# Recognition of a clostridial AIG2-like protein by a helical minibinder

A surface that mixes hydrophobic side chains with charges of both signs poses a double problem. A binder must shield the nonpolar groups from water while leaving each nearby charge either solvated or paired. The site considered here, built from loops and helices, is such a surface. It belongs to a gamma-glutamylcyclotransferase AIG2-like domain-containing protein from Clostridia, and its partner is a minibinder of 78 residues.

The target sequence, which may be one domain of the protein: MKKLFVYGTLMRGFENYNKYLKDKVKEIKKGYTYGNLYHLIRESCPALIEGKEKIWGEIITFYDDGNVLSSIDELELYFGDKHEIMYLREKREVFYENGEKEYIDVYVYKKDIKREPHIYIETGDWRTFLLKR

The starting binder sequence: NEEAQKEFYKDLAGYVRGARYVKRKRRDSDDKDDKKMYKKKLKVIVRFMKDLIKDYEDAITKKDKKRAERIIEDLKKN

Modelled complex:
């Protein structure tokens, strides 16, 4: 049993959820972490960096047959701490809607955001950002 | 300057390691969908390397630029 906080293309209703998670999910709860959120224009996906804003997403608990998390790591170009390409997976303080907290794996953006065409997501909510476009 | 050149090579080395890993995974995979995904990820890393060269163009030598471009071409080979 494994757990991720997701805030982009792995959320329910998106293509990567359907490909990697849909048939493996035990539970999905709404939650948030603290950071700053950007939309990466060329990659069409969000980037989470250090910051103090609420960043909304989903806490997904799923059954991993040994291949699910490793496949998502490859999707995110995370190959361990020695290969800093795009995202790093690390434990972050994540909050449930009721305010309870848990340390949960999150993909965080490693590249300098100023070097990528991007849009700042003031609401911290990538789903609603995409609906308003 | 010397500090910008160090930063360039640090970032370039990271991209090269990632590209070689993805290339090996693509070569060794038996699944067509996985091969397609690894090919897409290699293209993303190659684009990052090209952007890196452009961003550091004024801080690196012409020899540095040509070396990095040759590395990119070698990575694009099957």
């Amino acid at each position: 049993m494994k757990k991720l906080f997701v805030y982009g293309t792995l959320m329910r209703g998106f293509e990567n959820y359907n490909k990697y998670l849909k048939d493996k999910v035990k539970e999905i709860k709404k939650g948030y972490t603290y950071g700053n959120l950007y939309h990466l224009i060329r990659e069409s996906c969000p980037a989470l960096i250090e910051g103090k804003e609420k960043i909304w997403g989903e806490i997904i608990t799923f059954y991993d047959d040994g291949n699910v998390l490793s496949s998502i790591d490859e999707l995110e170009l995370y190959f361990g701490d020695k290969h800093e390409i795009m995202y790093l997976r690390e434990k972050r303080e994540v909050f449930y809607e009721n305010g309870e907290k848990e340390y949960i794996d999150v993909y965080v953006y490693k590249k300098d955001i100023k070097r990528e065409p991007h849009i700042y997501i003031e609401t911290g909510d990538w789903r609603t950002f995409l609906l308003k476009r | 300057n010397e500090e910008a050149q160090k930063e360039f090579y640090k970032d370039l080395a990271g991209y090269v390691r990632g590209a070689r890993y993805v290339k090996r995974k693509r070569r060794d995979s038996d699944d067509k969908d996985d091969k397609k995904m690894y090919k897409k990820k290699l293209k993303v890393i190659v684009r990052f390397m090209k952007d890196l060269i452009k961003d550091y163009e004024d801080a690196i030598t012409k020899k540095d630029k040509k070396r990095a471009e040759r590395i990119i071409e070698d990575l694009k080979k099957n």

All structures and all shifts in binding described here come from computation, not experiment.

The starting binder presents two helices. From the first, Tyr15 reaches target Ile85 and Lys111, Tyr21 and Val22 lie against target Phe79, and Lys25 pairs with target Glu74. From the second, Lys41, Ile45 and Phe48 cover the target's Leu75, Leu77, Ile85 and Met86, while Arg47 and Asp51 form salt bridges with target Glu43 and Arg42, respectively.

Each design is made from the best sequence so far, called the template, and compared with it. All changes are in the binder.

## Design 1: Tyr15→Gln and Lys41→Met

Together, Tyr15→Gln and Lys41→Met are strongly disfavored by the calculation. In the template, Tyr15 rests on target Ile85 and hydrogen-bonds to target Lys111. Lys41 lies along target Leu75 and Leu77 and donates a hydrogen bond to the Leu75 backbone. Glutamine lacks the ring and methionine the donor, so either loss could matter. The variant cannot be placed reliably on the target, and neither change is kept.

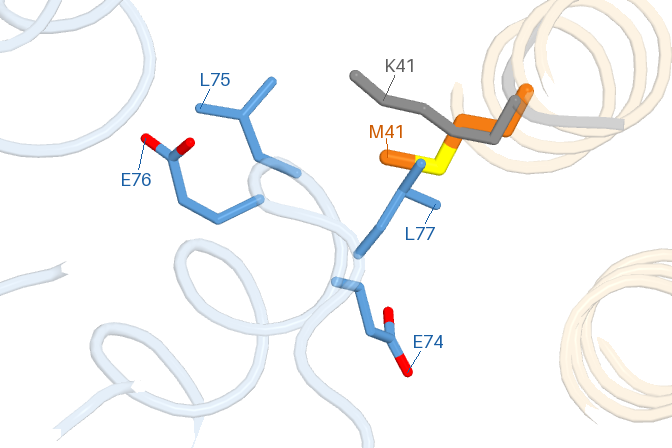
Lys41→Met, with the variant laid onto the template's pose, showing the old side chain in gray, the new one in orange and target Glu74, Leu75, Glu76 and Leu77 in blue. These views use one predicted model apiece and draw its polar contacts as dashes; the text goes by what most predictions agree on, which may be fewer bonds.

## Design 2: Phe48→Val

The calculation strongly disfavors Phe48→Val. Projecting from the second helix, the phenyl ring spans target Ile85, Met86 and Lys111. Valine is probably too short to cover this patch, and its β-branching is less suited to a helix. No dependable binding geometry emerges, and the template stands.

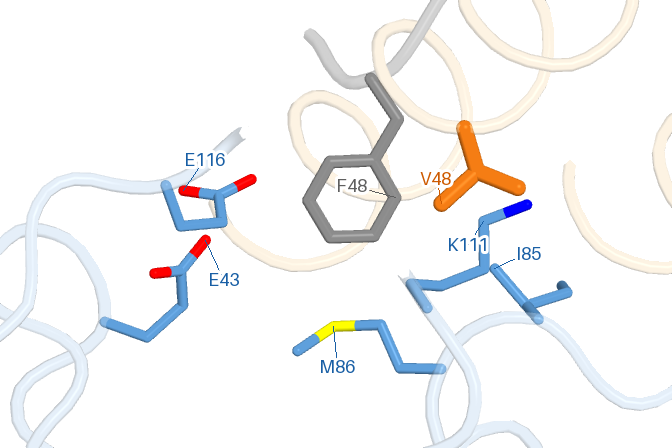
Phe48→Val beside target Ile85, Met86 and Lys111.

## Design 3: Gly14→Lys and Phe48→Ala

Pairing Gly14→Lys with Phe48→Ala is also disfavored by a wide margin. Gly14, in the first helix, only grazes target Ile85, whereas alanine at position 48 removes a well-engaged ring. That removal could suffice to explain the result, but the effect of the lysine cannot be separated from it. The modelled complex is uncertain, and both changes are dropped.

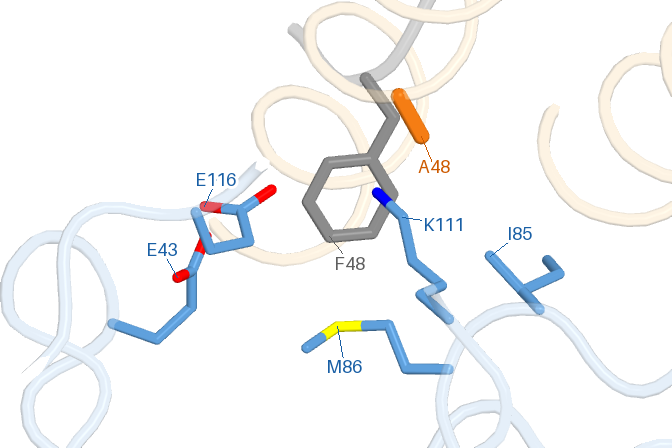
Phe48→Ala with target Glu43, Ile85, Met86, Lys111 and Glu116.

## Design 4: Met37→Gln and Phe48→Leu

Met37→Gln with Phe48→Leu is heavily disfavored by the calculation. Met37, in the second helix, makes only glancing contact with target Tyr20 and Glu74. Leucine keeps position 48 hydrophobic but lacks a broad, flat face, which suggests that shape matters there. With no trustworthy placement of the variant, the loss cannot be assigned to one change, and the starting sequence remains the template.

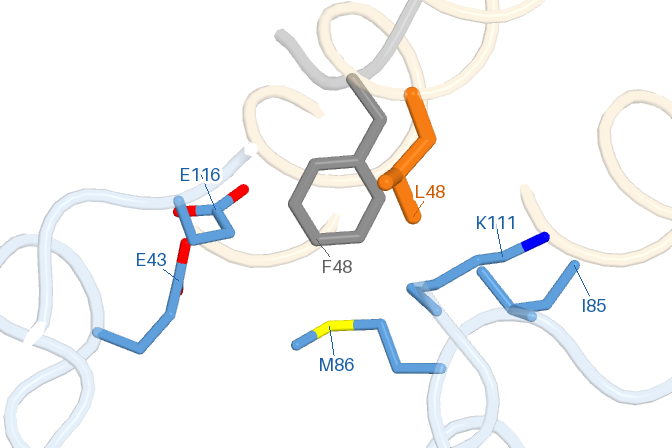
Phe48→Leu near target Ile85, Met86 and Lys111.

## Design 5: Gly14→His and Val44→Ile

The combination of Gly14→His and Val44→Ile is favored by the calculation. Where glycine offered almost nothing, histidine lies against target His83 and Ile85 and hydrogen-bonds to the backbone of target Glu84, although binder Arg17 gives up its contact with His83. In the second helix, Ile44 brushes target Glu43 and Leu77 as valine did, and just reaches target Met86. The new loop contacts at position 14 are a plausible source of the gain, though neither change is isolated. Both enter the template.

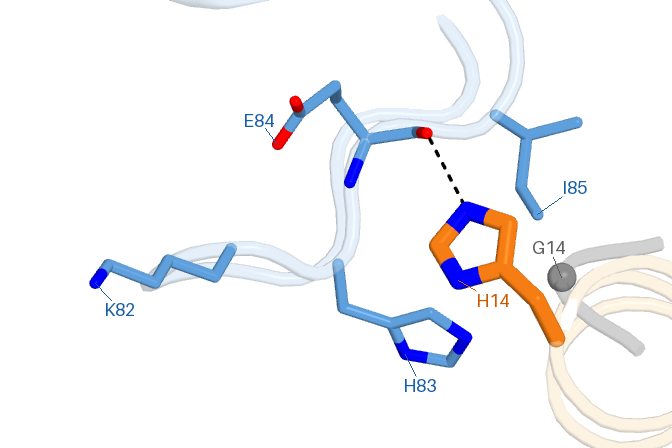
Gly14→His beside target Lys82, His83, Glu84 and Ile85.

## Design 6: Phe48→Leu

Made alone in the new template, Phe48→Leu is strongly disfavored. Leucine still meets target Met86 and Lys111 but no longer covers target Ile85, and binder His14 and Ile45 lose their hold on that residue too. A salt bridge gained between binder Asp51 and target Arg42, and a contact between binder Asp55 and target Arg115, do not compensate. The ring appears to help seat both helices around Ile85, and it stays.

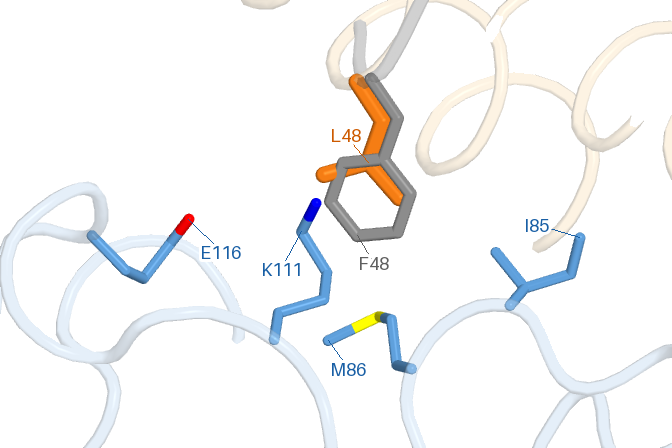
Phe48→Leu with target Ile85, Met86, Lys111 and Glu116.

## Design 7: His14→Lys and Phe48→Leu

When His14→Lys accompanies Phe48→Leu, the calculation favors the design. Lys14 lies against target His83 and forms a salt bridge with target Glu84, where histidine had bonded to the backbone. As in Design 6, binder Leu48 and Ile45 leave target Ile85 uncovered, and binder Asp51 pairs with target Arg42. The two designs differ only at position 14, so the advantage belongs to lysine, probably because its long, cationic side chain suits a loop bearing a carboxylate and backbone carbonyls. Both changes are carried forward.

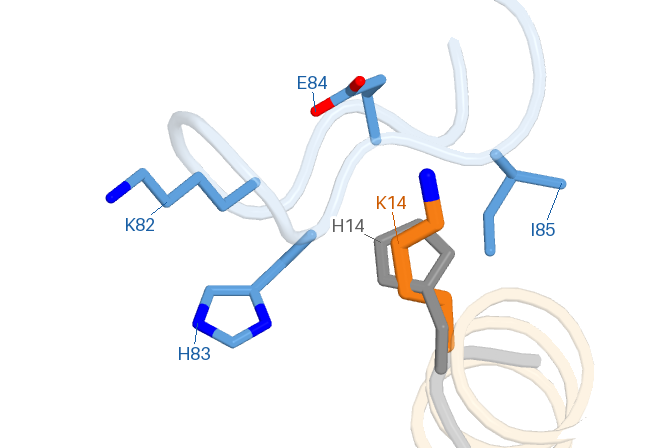
His14→Lys next to target Lys82, His83, Glu84 and Ile85.

## Design 8: Leu48→Phe

The reversal Leu48→Phe is favored by the calculation. The ring regains target Ile85 while keeping Met86 and Lys111, and binder Tyr38 settles against target Glu74. Binder Lys14 loses its salt bridge with target Glu84 but hydrogen-bonds to that residue's backbone. Leucine thus seems to have been a cost that lysine outweighed, a reminder that a favored pair can conceal an unfavorable member. The template now carries Lys14, Ile44 and Phe48.

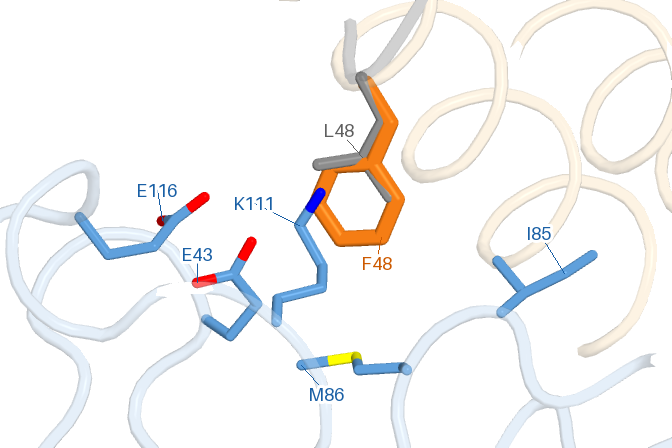
Leu48→Phe beside target Ile85, Met86 and Lys111.

## Design 9: Lys14→Gly and Tyr38→Lys

The calculation heavily disfavors Lys14→Gly combined with Tyr38→Lys. Glycine removes the side chain that engages target His83 and Glu84. In the second helix, lysine replaces a tyrosine that both covers target Glu74 and hydrogen-bonds to it. A lysine might in principle pair with that glutamate, but no reliable complex is predicted. Either change could be responsible, and neither is retained.

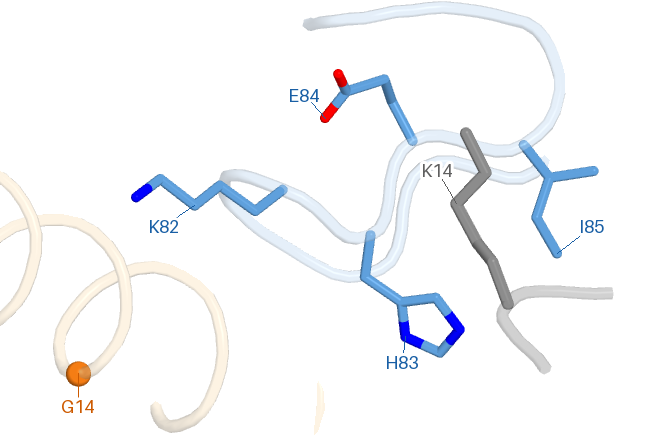
Lys14→Gly, with the variant laid onto the template's pose, near target His83, Glu84 and Ile85.

## Design 10: Gly18→Ile

Gly18→Ile, in the first helix, is disfavored by the calculation. Glycine sits at the edge of contact with target Phe79, His83 and Ile85, and isoleucine presses against Phe79 and Ile85. However, the hydrogen bond from the backbone of binder Lys14 to target His83 disappears, as does the salt bridge from binder Lys25 to target Glu74. The added bulk may prop the helix away from its polar partners. The template keeps glycine.

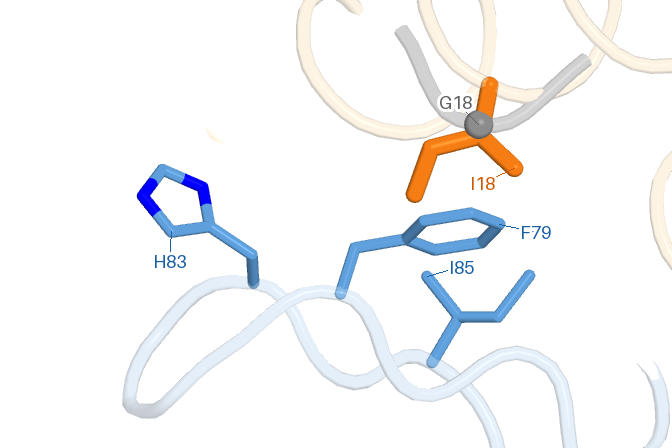
Gly18→Ile among target Phe79, His83 and Ile85.

## Design 11: Glu2→Lys and Gly18→Ile

Adding Glu2→Lys to Gly18→Ile gives a design that is likewise disfavored. Position 2, at the start of the first helix, has no persistent target contact with either side chain. Ile18 again meets target Phe79 and Ile85, and the backbone bond from binder Lys14 to target His83 is again lost. This time binder Phe48 also parts from Ile85. Crowding at position 18 remains the simplest reading, and the template is unchanged.

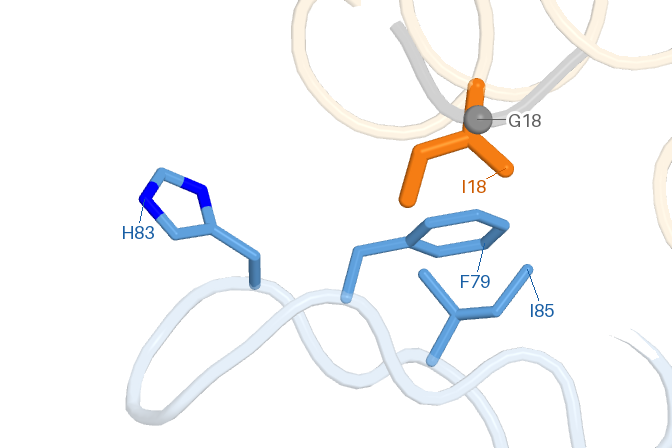
Gly18→Ile in Design 11, with target Phe79, His83 and Ile85.

## Design 12: Lys14→Tyr and Lys25→Met

Lys14→Tyr and Lys25→Met together are strongly disfavored by the calculation. The first helix loses the ammonium groups that served the backbone of target Glu84 and the carboxylate of target Glu74. Methionine cannot form a salt bridge, and tyrosine may fit the loop poorly, but the variant's position is too uncertain to tell which matters more. Both lysines stay.

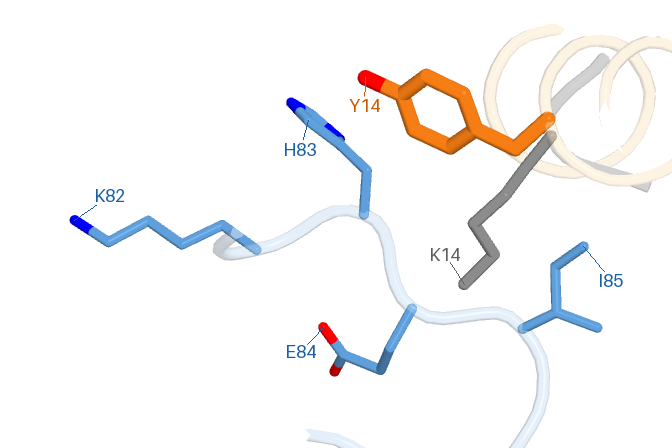
Lys14→Tyr beside target Lys82, His83, Glu84 and Ile85.

## Design 13: Asp11→Glu and Lys14→Gly

The calculation disfavors Asp11→Glu with Lys14→Gly by a large margin. Neither acid at position 11, in the first helix, engages the target steadily. Gly14 only skims target His83 and Ile85, without the hydrogen bonds that Lys14 made. Binder Arg17 now lies against His83 and hydrogen-bonds to it, yet does not rescue the design. Loss of the lysine is the likelier cause, and both changes are discarded.

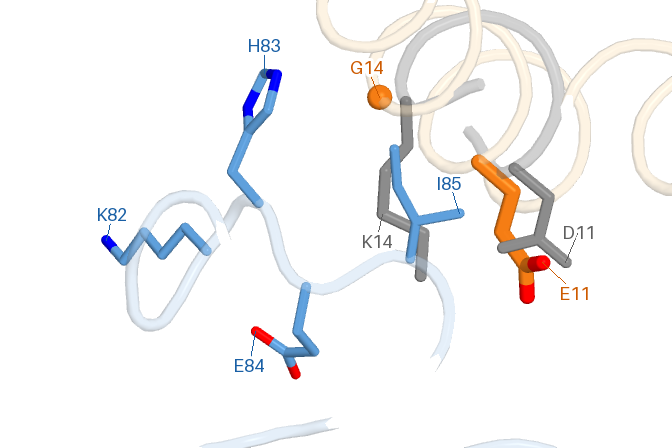
Lys14→Gly and Asp11→Glu with target Lys82, His83, Glu84 and Ile85.

## Design 14: Ile44→Ser

Ile44→Ser is strongly disfavored by the calculation. Isoleucine touches target Glu43 and Leu77 only lightly, and serine gains a hydrogen bond to Glu43. Elsewhere, binder Lys14 loses its backbone bond to target His83, and binder Tyr38 no longer rests on target Glu74. A hydroxyl that trades water for a carboxylate may gain little, while nonpolar bulk may support the helix and its neighbors. The local contacts alone do not explain so large a penalty. Isoleucine is retained.

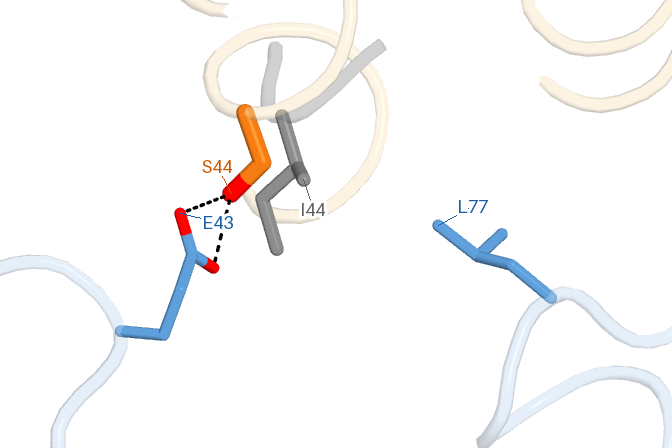
Ile44→Ser near target Glu43 and Leu77.

## Design 15: Asp55→His

The calculation disfavors Asp55→His, in the second helix. Aspartate lies against target Arg115 and forms a salt bridge with it. Histidine keeps the contact but not the charge pairing, which probably accounts for the loss, although the backbone bond from binder Lys14 to target His83 also goes. Closer contact between binder Ile44 and target Glu43, and relief of the repulsion between binder Asp51 and target Glu116, do not offset it. Aspartate stays.

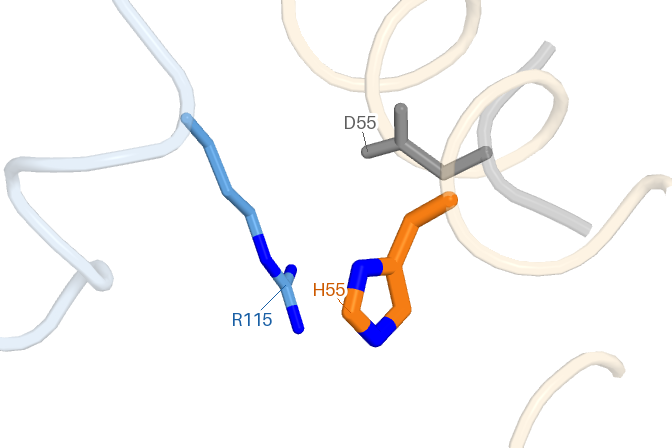
Asp55→His beside target Arg115.

## Design 16: Asp33→Glu

Asp33→Glu is neither favored nor disfavored to any clear degree. In the second helix, Asp33 hydrogen-bonds to target Lys19 through its backbone, whereas glutamate makes only faint contact with that lysine. This bond appears to contribute little, and the template is left as it is.

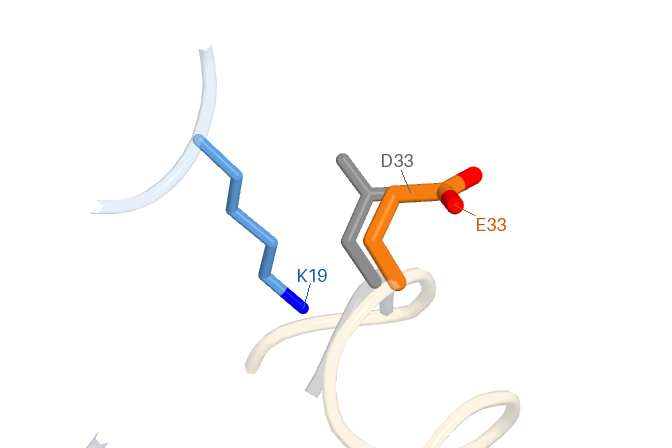
Asp33→Glu beside target Lys19.

## The resulting binder

Design 8 is the best of the series, and its predicted binding is far better than that of the starting binder. It differs from the start only by Gly14→Lys and Val44→Ile, and its interface is modelled with confidence.

Its sequence: NEEAQKEFYKDLAKYVRGARYVKRKRRDSDDKDDKKMYKKKLKIIVRFMKDLIKDYEDAITKKDKKRAERIIEDLKKN

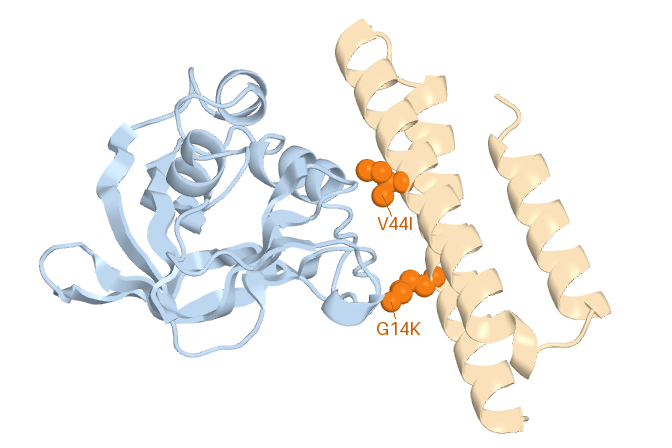
The whole final complex, with the target in pale blue, the binder in pale orange and the side chains that differ from the start as orange spheres.

## What this target asks of a binder

The predictions favor phenylalanine at binder position 48, spanning target Ile85, Met86 and Lys111, over the smaller aliphatic residues tried. At position 14 they favor lysine, reaching the target loop at His83 and Glu84. They also prefer glycine to isoleucine at 18, isoleucine to serine at 44, and aspartate to histidine at 55, opposite target Arg115.

Binder Tyr15, Lys25, Tyr38 and Lys41 supply polar contacts to target Lys111, Glu74 and the Leu75 backbone. Designs that replace them are strongly disfavored, although each is altered only alongside another residue. Position 33, by contrast, accepts either acid.

The changes to avoid, on these predictions, are those that shrink the aromatic anchor, remove the partner of a target charge, or add a local contact at the expense of contacts elsewhere along the helices.